# Fitting a nanobody to a Holliday junction resolvase

How does a binder grip a surface where nonpolar side chains, charged groups and glycine-rich loops lie side by side? Nonpolar groups gain from being covered, whereas charges and backbone groups need polar partners once water is displaced. The target posing this problem is a Holliday junction resolvase from Clostridia, possibly a single domain of it, and the binder is a 122-residue nanobody (VHH).

Target sequence: MNSREKGKRGEIEAAHILQQYGFDARRGQQYCGANGDADVIGTPGLHFEIKRNEHLNIEAAMKQSVHDAREGETPVVMHRKNRSEWMVTLRLDDFMKLIGKKE

Starting nanobody: QVQLQESGGGLVQAGGSLRLSCAASGSGFVFVLMGWYRQAPGKEREFVATILRSGSTYYADSVKGRFTISRDNAKNTVYLQMNSLKPEDTAVYYCAVLAFDLRLFRFTSLYWGQGTQVTVSS

Modelled complex:
């Protein structure tokens, strides 16, 4: 499976996982101006940048997530290697805001 | 264990207003995201509005300007003020909550209320 196909399949897989958590999540395709398409849509308040690869540059992925998030959305990287669990990474301040320890 | 108690549904004439409430409870949880979804007969459930613990709000396009979501963090209660109601707003409205479990240090699946009927007559 080439990297483009692995990336597309990763987004579908991520959307299905988020559906199991109750979100109406699905793979995004929209003609948006300033912010571009989200990898996965249907997660109000959260922007998920999906990375399905073995050698993740987490800093670059976070920068991409921050760049693509809409105003007020919390940028998140949702990522997985082969034979590993899905994990999420977000900035410390954003995490603390989400759990009510910072405004 | 998270428990949700919804109230405020009912029958109203087009152009009228209703206010929905949903109180969340559960020791050891922070209610990160609270919101509302709805399901009309024969249709799939759709997003209505959500509010983060920080106060940031998000609305479906179909309700922007008519519905207002708010929350009281001290009571762990989310409210949906529905104004200028249309027959198209007729649905069962479900409270939805994403919690963070402080003991396990992880997010939960969404918790769902049992639903409250909103009926808007012409």
């Amino acid at each position: 499976m080439n990297s483009r196909e692995k990336g597309k399949r990763g987004e579908i897989e991520a959307a299905h996982i988020l559906q199991q958590y109750g979100f109406d999540a699905r793979r995004g395709q929209q003609y948006c101006g300033a912010n571009g398409d989200a990898d996965v849509i249907g997660t109000p308040g959260l922007h998920f940048e999906i990375k399905r690869n073995e050698h993740l540059n987490i800093e670059a992925a976070m920068k991409q997530s921050v760049h693509d998030a809409r105003e007020g959305e919390t940028p998140v990287v949702m990522h997985r290697k082969n034979r590993s669990e899905w994990m999420v990474t977000l900035r410390l301040d954003d995490f603390m805001k989400l759990i009510g320890k910072k405004e | 264990q998270v428990q949700l108690q919804e109230s405020g549904g009912g029958l109203v004439q087009a152009g009228g207003s209703l206010r929905l409430s949903c109180a969340a409870s559960g020791s050891g949880f922070v209610f990160v995201l609270m919101g509302w979804y709805r399901q009309a007969p024969g249709k799939e459930r759709e997003f209505v509005a959500t509010i983060l613990r920080s106060g940031s709000t998000y609305y479906a396009d179909s309700v922007k300007g008519r519905f207002t979501i708010s929350r009281d963090n001290a009571k762990n209660t989310v409210y949906l003020q529905m104004n200028s109601l249309k027959p198209e707003d007729t649905a069962v409205y479900y409270c939805a909550v994403l919690a963070f479990d402080l003991r396990l240090f992880r997010f939960t699946s969404l918790y769902w209320g049992q639903g409250t009927q909103v009926t808007v007559s012409s």

Every structure and effect here is computed by comparing predicted interfaces, and none is measured. Residues are numbered sequentially along each chain, not by an antibody scheme. Each mutant is compared with the working design, the best one up to that point. At first this is the starting nanobody, which cannot be placed on the target with confidence.

## The three binder loops

What does V30L do in CDR1? It is predicted to impair binding. Leucine adds a carbon to the binder's valine, but neither version has a reliable pose, so contacts cannot explain the loss. Val30 stays.

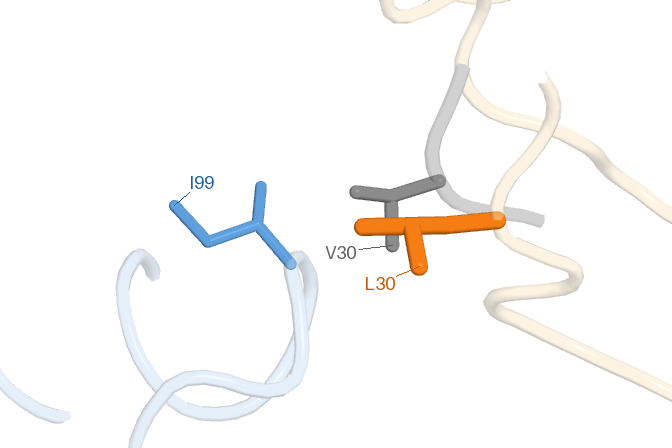
V30L is shown near target Ile99, with the old side chain gray, the new one orange and the target's residues blue, as in all the close-ups. Each close-up shows one of several predicted models, with close polar atoms joined by dashes; some don't hold up in repeat predictions, and the text doesn't count them.

How does L98S fare in CDR3? This replacement is expected to hurt and is dropped. It trades a nonpolar side chain for a small polar one, but the pose remains too uncertain to say what that changes at the interface.

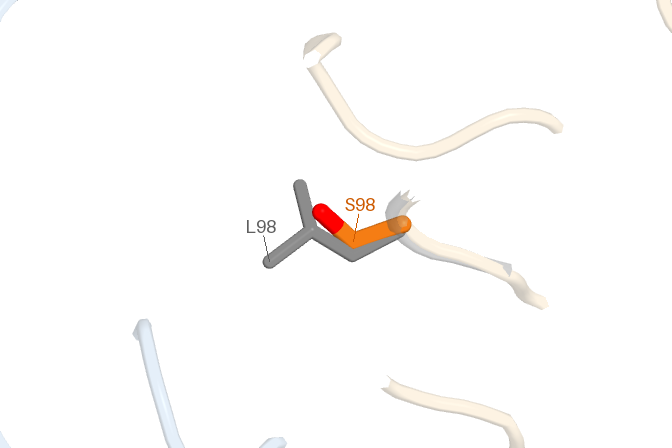
L98S is shown with the old binder laid onto the new pose and no target residue close enough to draw.

What follows from T57A in CDR2? The mutant is predicted to improve binding and becomes the working design. The nanobody can now be placed on the target, yet its Ala57 makes no consistent contact. Removing threonine's branch and hydroxyl may act indirectly, through the shape of the loop.

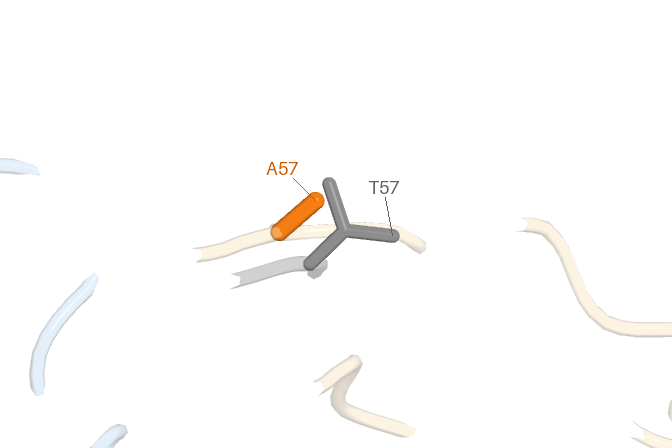
T57A is shown with no target residue close enough to draw.

What is the effect of A99P in CDR3? It is expected to hurt, so alanine remains for now. Neither residue touches the target consistently, which leaves the result unexplained by contacts.

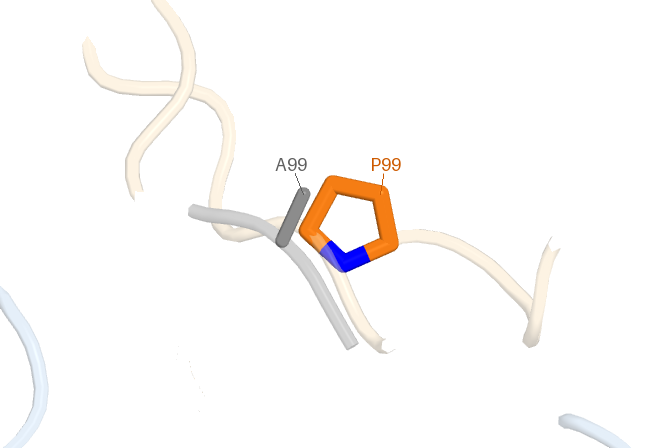
A99P is shown with no target residue close enough to draw.

## CDR2 and the target's loops

What happens with Y58F? Binding is predicted to improve, and the replacement is kept. The binder's Tyr58 lies against target Gly45 and Glu73 and hydrogen-bonds to the backbone of Glu71, Gly72 and Glu73. Phe58 loses those bonds but rests on Gly45, Gly72 and Glu73, while binder Leu33 gains contact with target Leu46. The hydrogen bonds are evidently dispensable, perhaps because they only replace bonds that water would otherwise make.

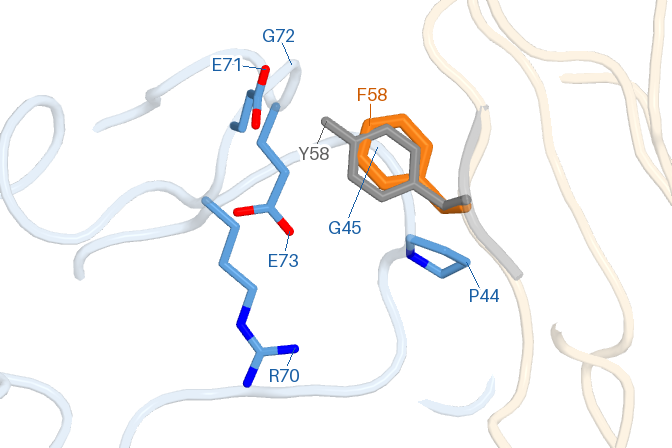
Y58F is shown with target Pro44, Gly45 and Arg70 through Glu73.

How does the combination F58D + A99P + R106K compare? It is expected to help, and all three replacements enter the working design. The pose shifts, with binder position 58 leaving target Gly45, Gly72 and Glu73 for Pro44. Binder Leu33 moves from target Leu46 to Gly22, and framework Tyr37 hydrogen-bonds to the Gly22 backbone. Binder Phe47 moves from Pro44 to target Asp24, and binder Thr50 loses Pro44.

The new Asp58 sits near target Asp24, a like-charge pairing that the rest of the interface may outweigh. Binder positions 99 and 106 have no steady contact before or after. No single replacement can take the credit, and the inclusion of A99P, unfavorable alone, is a warning that context may matter.

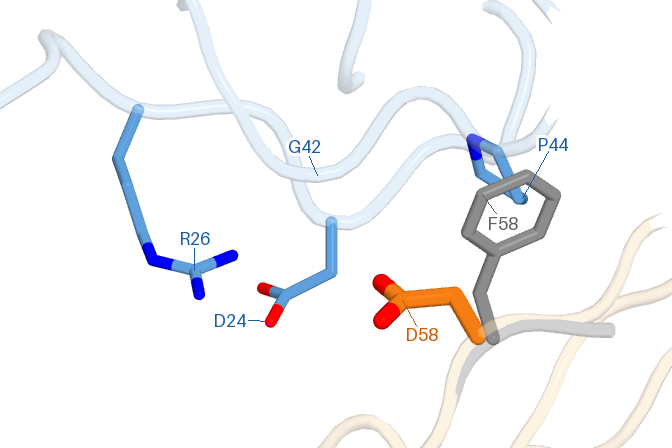
F58D is shown with target Asp24, Arg26, Gly42 and Pro44, the old binder laid onto the new pose.

What comes of V30S + S56A? The pair is predicted to improve binding and is carried forward. Binder Val30 leans on target Ile99, whereas Ser30 hydrogen-bonds to that residue's backbone. Binder position 56 touches target Pro44 either way, but alanine presents a plain methyl group to the nonpolar ring. Both exchanges make chemical sense, though their shares cannot be separated.

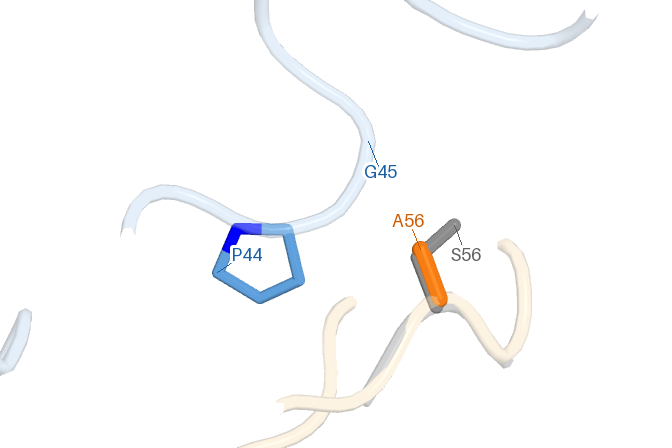
S56A is shown with target Pro44 and Gly45.

## The CDR2 and CDR3 side chains

What does F105M change? Predicted binding is about the same, so the working design keeps phenylalanine. Binder Phe105 covers Phe95 and Ile99 on a target helix, while methionine reaches only Phe95. A flexible nonpolar chain appears to be an adequate substitute for this ring.

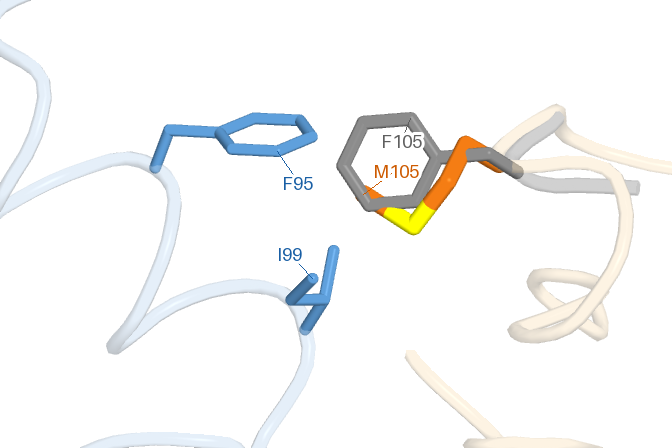
F105M is shown with target Phe95 and Ile99.

Where does A56F leave the design? It is expected to make little difference and is not adopted. The binder's new ring retains target Pro44 and extends to Gly45 and Gly72, and binder Leu52 also gains Gly45. There is room for the ring, but a wider contact need not be a more favorable one.

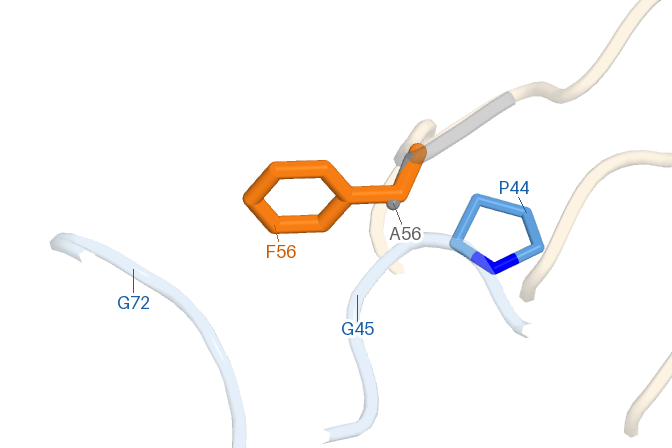
A56F is shown with target Pro44, Gly45 and Gly72.

How does the binder respond to L52Q? The replacement is predicted to impair binding severely and is rejected. Binder Leu52 nestles against target Phe23 and Leu46, and with glutamine the model no longer settles on a pose. The likely reason is that these nonpolar side chains offer an amide no hydrogen bonds in return for the water it sheds.

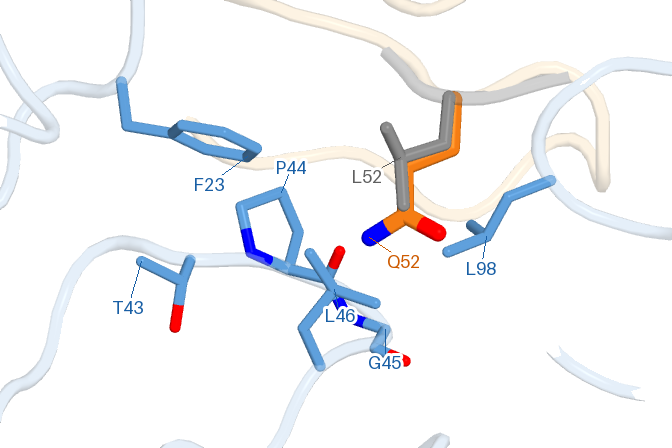
L52Q is laid onto the earlier design's pose, with target Phe23, Thr43, Pro44, Gly45, Leu46 and Leu98.

What about L110S in CDR3? It is expected to hurt, and leucine stays. Binder Leu110 covers target Gly22, whereas serine only grazes Gln20 and Tyr21. Binder Leu52 also exchanges target Phe23 for Gly45. Because glycine has no side chain, the binder probably has to supply the bulk for a close fit here.

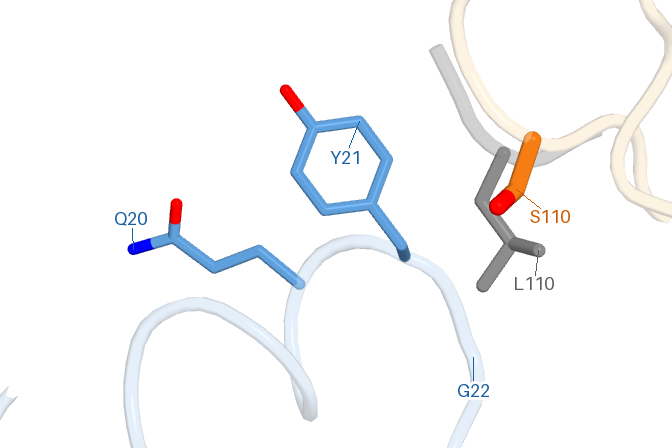
L110S is shown with target Gln20, Tyr21 and Gly22.

What results from L98H + F100L + F105M? This mutant is predicted to impair binding greatly and is set aside. In the working design, binder Leu98 sits against target Tyr21, and binder Phe100 and Phe105 share target Phe95 and Ile99. With the three replacements, no dependable pose remains. F105M is tolerated alone, so suspicion falls on the more polar His98, the smaller Leu100, or the cost of losing both rings together.

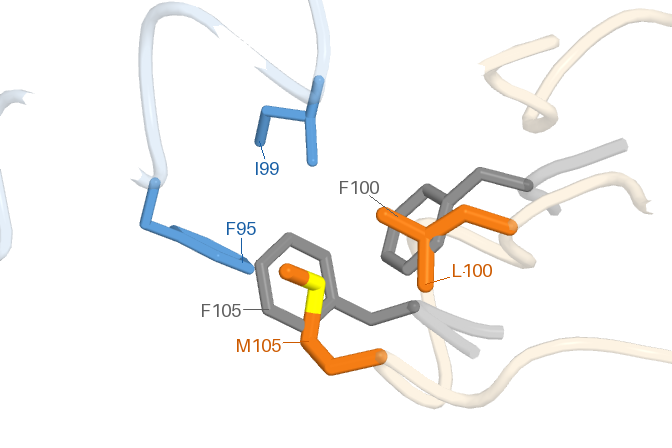
F105M and F100L are shown with target Phe95 and Ile99.

What does A56G + F100Y do? It is expected to hurt badly, and neither replacement is kept. Binder Gly56 only brushes target Pro44 and Gly45. Binder Tyr100 still meets target Phe95 and Ile99, but binder Phe105 loses both, while binder Phe107 gains target Tyr21. The added hydroxyl may disturb the nonpolar cluster, and glycine may loosen CDR2, but this mutant cannot distinguish the two.

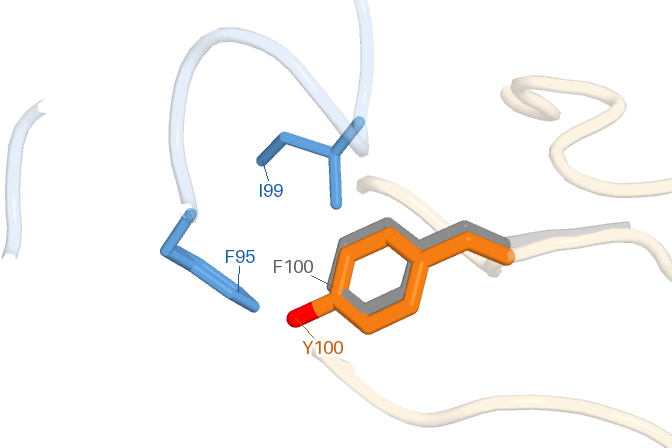
F100Y is shown with target Phe95 and Ile99.

## Binder positions 30 and 56 to 58

How does S30V + A56S + D58Y fare, with three starting residues restored? Predicted binding is greatly impaired, so the working design stands. Binder Val30 trades the hydrogen bond to target Ile99 for nonpolar contact, and binder Ser56 moves from target Pro44 to Gly72. Binder Tyr58 spreads over target Pro44, Gly45, Gly72 and Glu73, hydrogen-bonding to the backbone of the last two.

The pose shifts as well. Binder Phe47 and Thr50 return to Pro44, and binder Ser109 meets target Tyr21. Binder Leu33 and Tyr37 lose their hold on target Gly22, and Phe47 leaves target Asp24. This suggests that the overall seating matters more than relieving the like-charge pair, although no one replacement can be blamed.

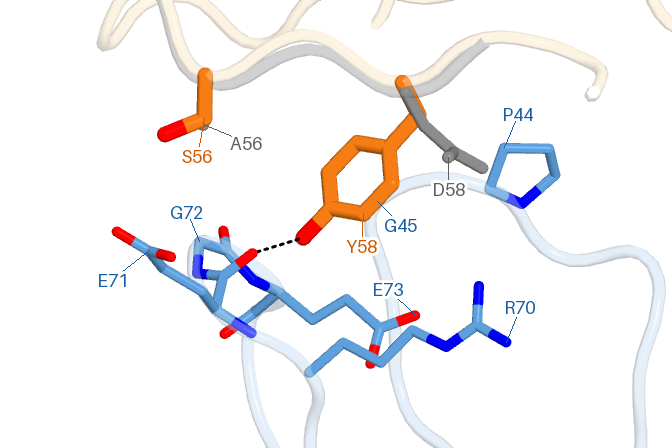
D58Y and A56S are shown with target Pro44, Gly45 and Arg70 through Glu73, the old binder laid onto the new pose.

What is the effect of A56I? It is predicted to impair binding, and alanine is retained. The binder's isoleucine touches target Pro44 and Gly45, and binder Leu110 gains target Tyr21, but binder Leu52 loses target Leu46. Since the larger phenylalanine is tolerated, size alone is an unlikely cause. Branching next to the backbone may instead nudge CDR2 and displace Leu52.

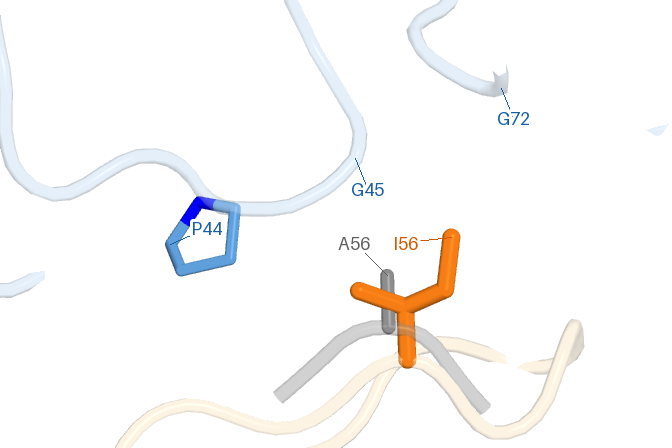
A56I is shown with target Pro44, Gly45 and Gly72.

What happens with S30T + A56S + A57T? The mutant is expected to hurt and is not adopted. Binder Thr30 preserves the hydrogen bond to target Ile99, binder Ser56 still meets target Pro44, and position 57 skims Pro44 as before. These contacts do not account for the loss, though it agrees with the earlier gains from mutants carrying alanine at 56 or 57.

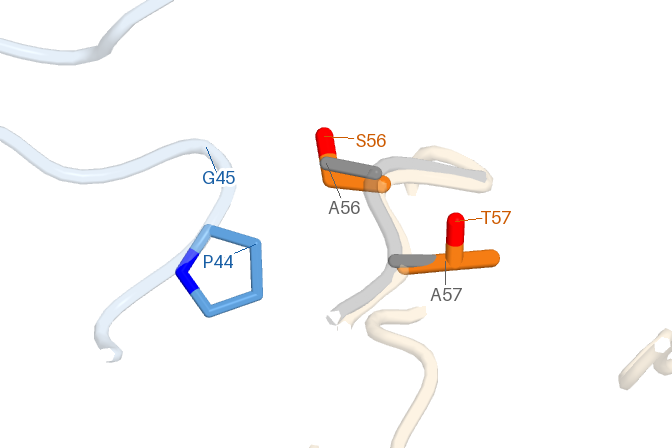
A56S and A57T are shown with target Pro44 and Gly45.

## The whole interface

The best design overall carries V30S + S56A + T57A + Y58D + A99P + R106K. It has a confidently modelled interface and is predicted to bind far better than the starting nanobody.

Final sequence: QVQLQESGGGLVQAGGSLRLSCAASGSGFSFVLMGWYRQAPGKEREFVATILRSGAADYADSVKGRFTISRDNAKNTVYLQMNSLKPEDTAVYYCAVLPFDLRLFKFTSLYWGQGTQVTVSS

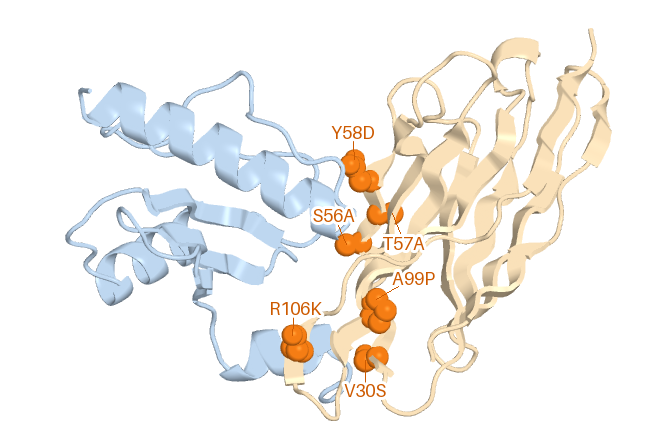
The final complex is shown with the target pale blue, the binder pale orange and the side chains that differ from the start as orange spheres.

The predictions favor nonpolar cover for the target's nonpolar patches. The clearest case is binder Leu52 on target Phe23 and Leu46. Binder Phe100 and Phe105, aided by Val32, cover the patch at target Phe95 and Ile99, with methionine acceptable at 105. Binder Leu98, Leu33 and Leu110 cover the stretch from target Tyr21 to Phe23.

They also favor designs with polar groups facing the target's backbone at two places, binder Ser30 at Ile99 and binder Tyr37 at Gly22. Near target Pro44, the preferred CDR2 has alanine at 56 and 57 and aspartate at 58, although Ser30, Ala56 and Asp58 are each introduced only in combination.

The predictions argue against polar replacements for binder Leu52 or Leu110, isoleucine at 56, and the tested combinations that alter Phe100. Extra contacts, such as those of Tyr58, do not appear worth having when they come with a weaker hold on target Gly22 or Leu46.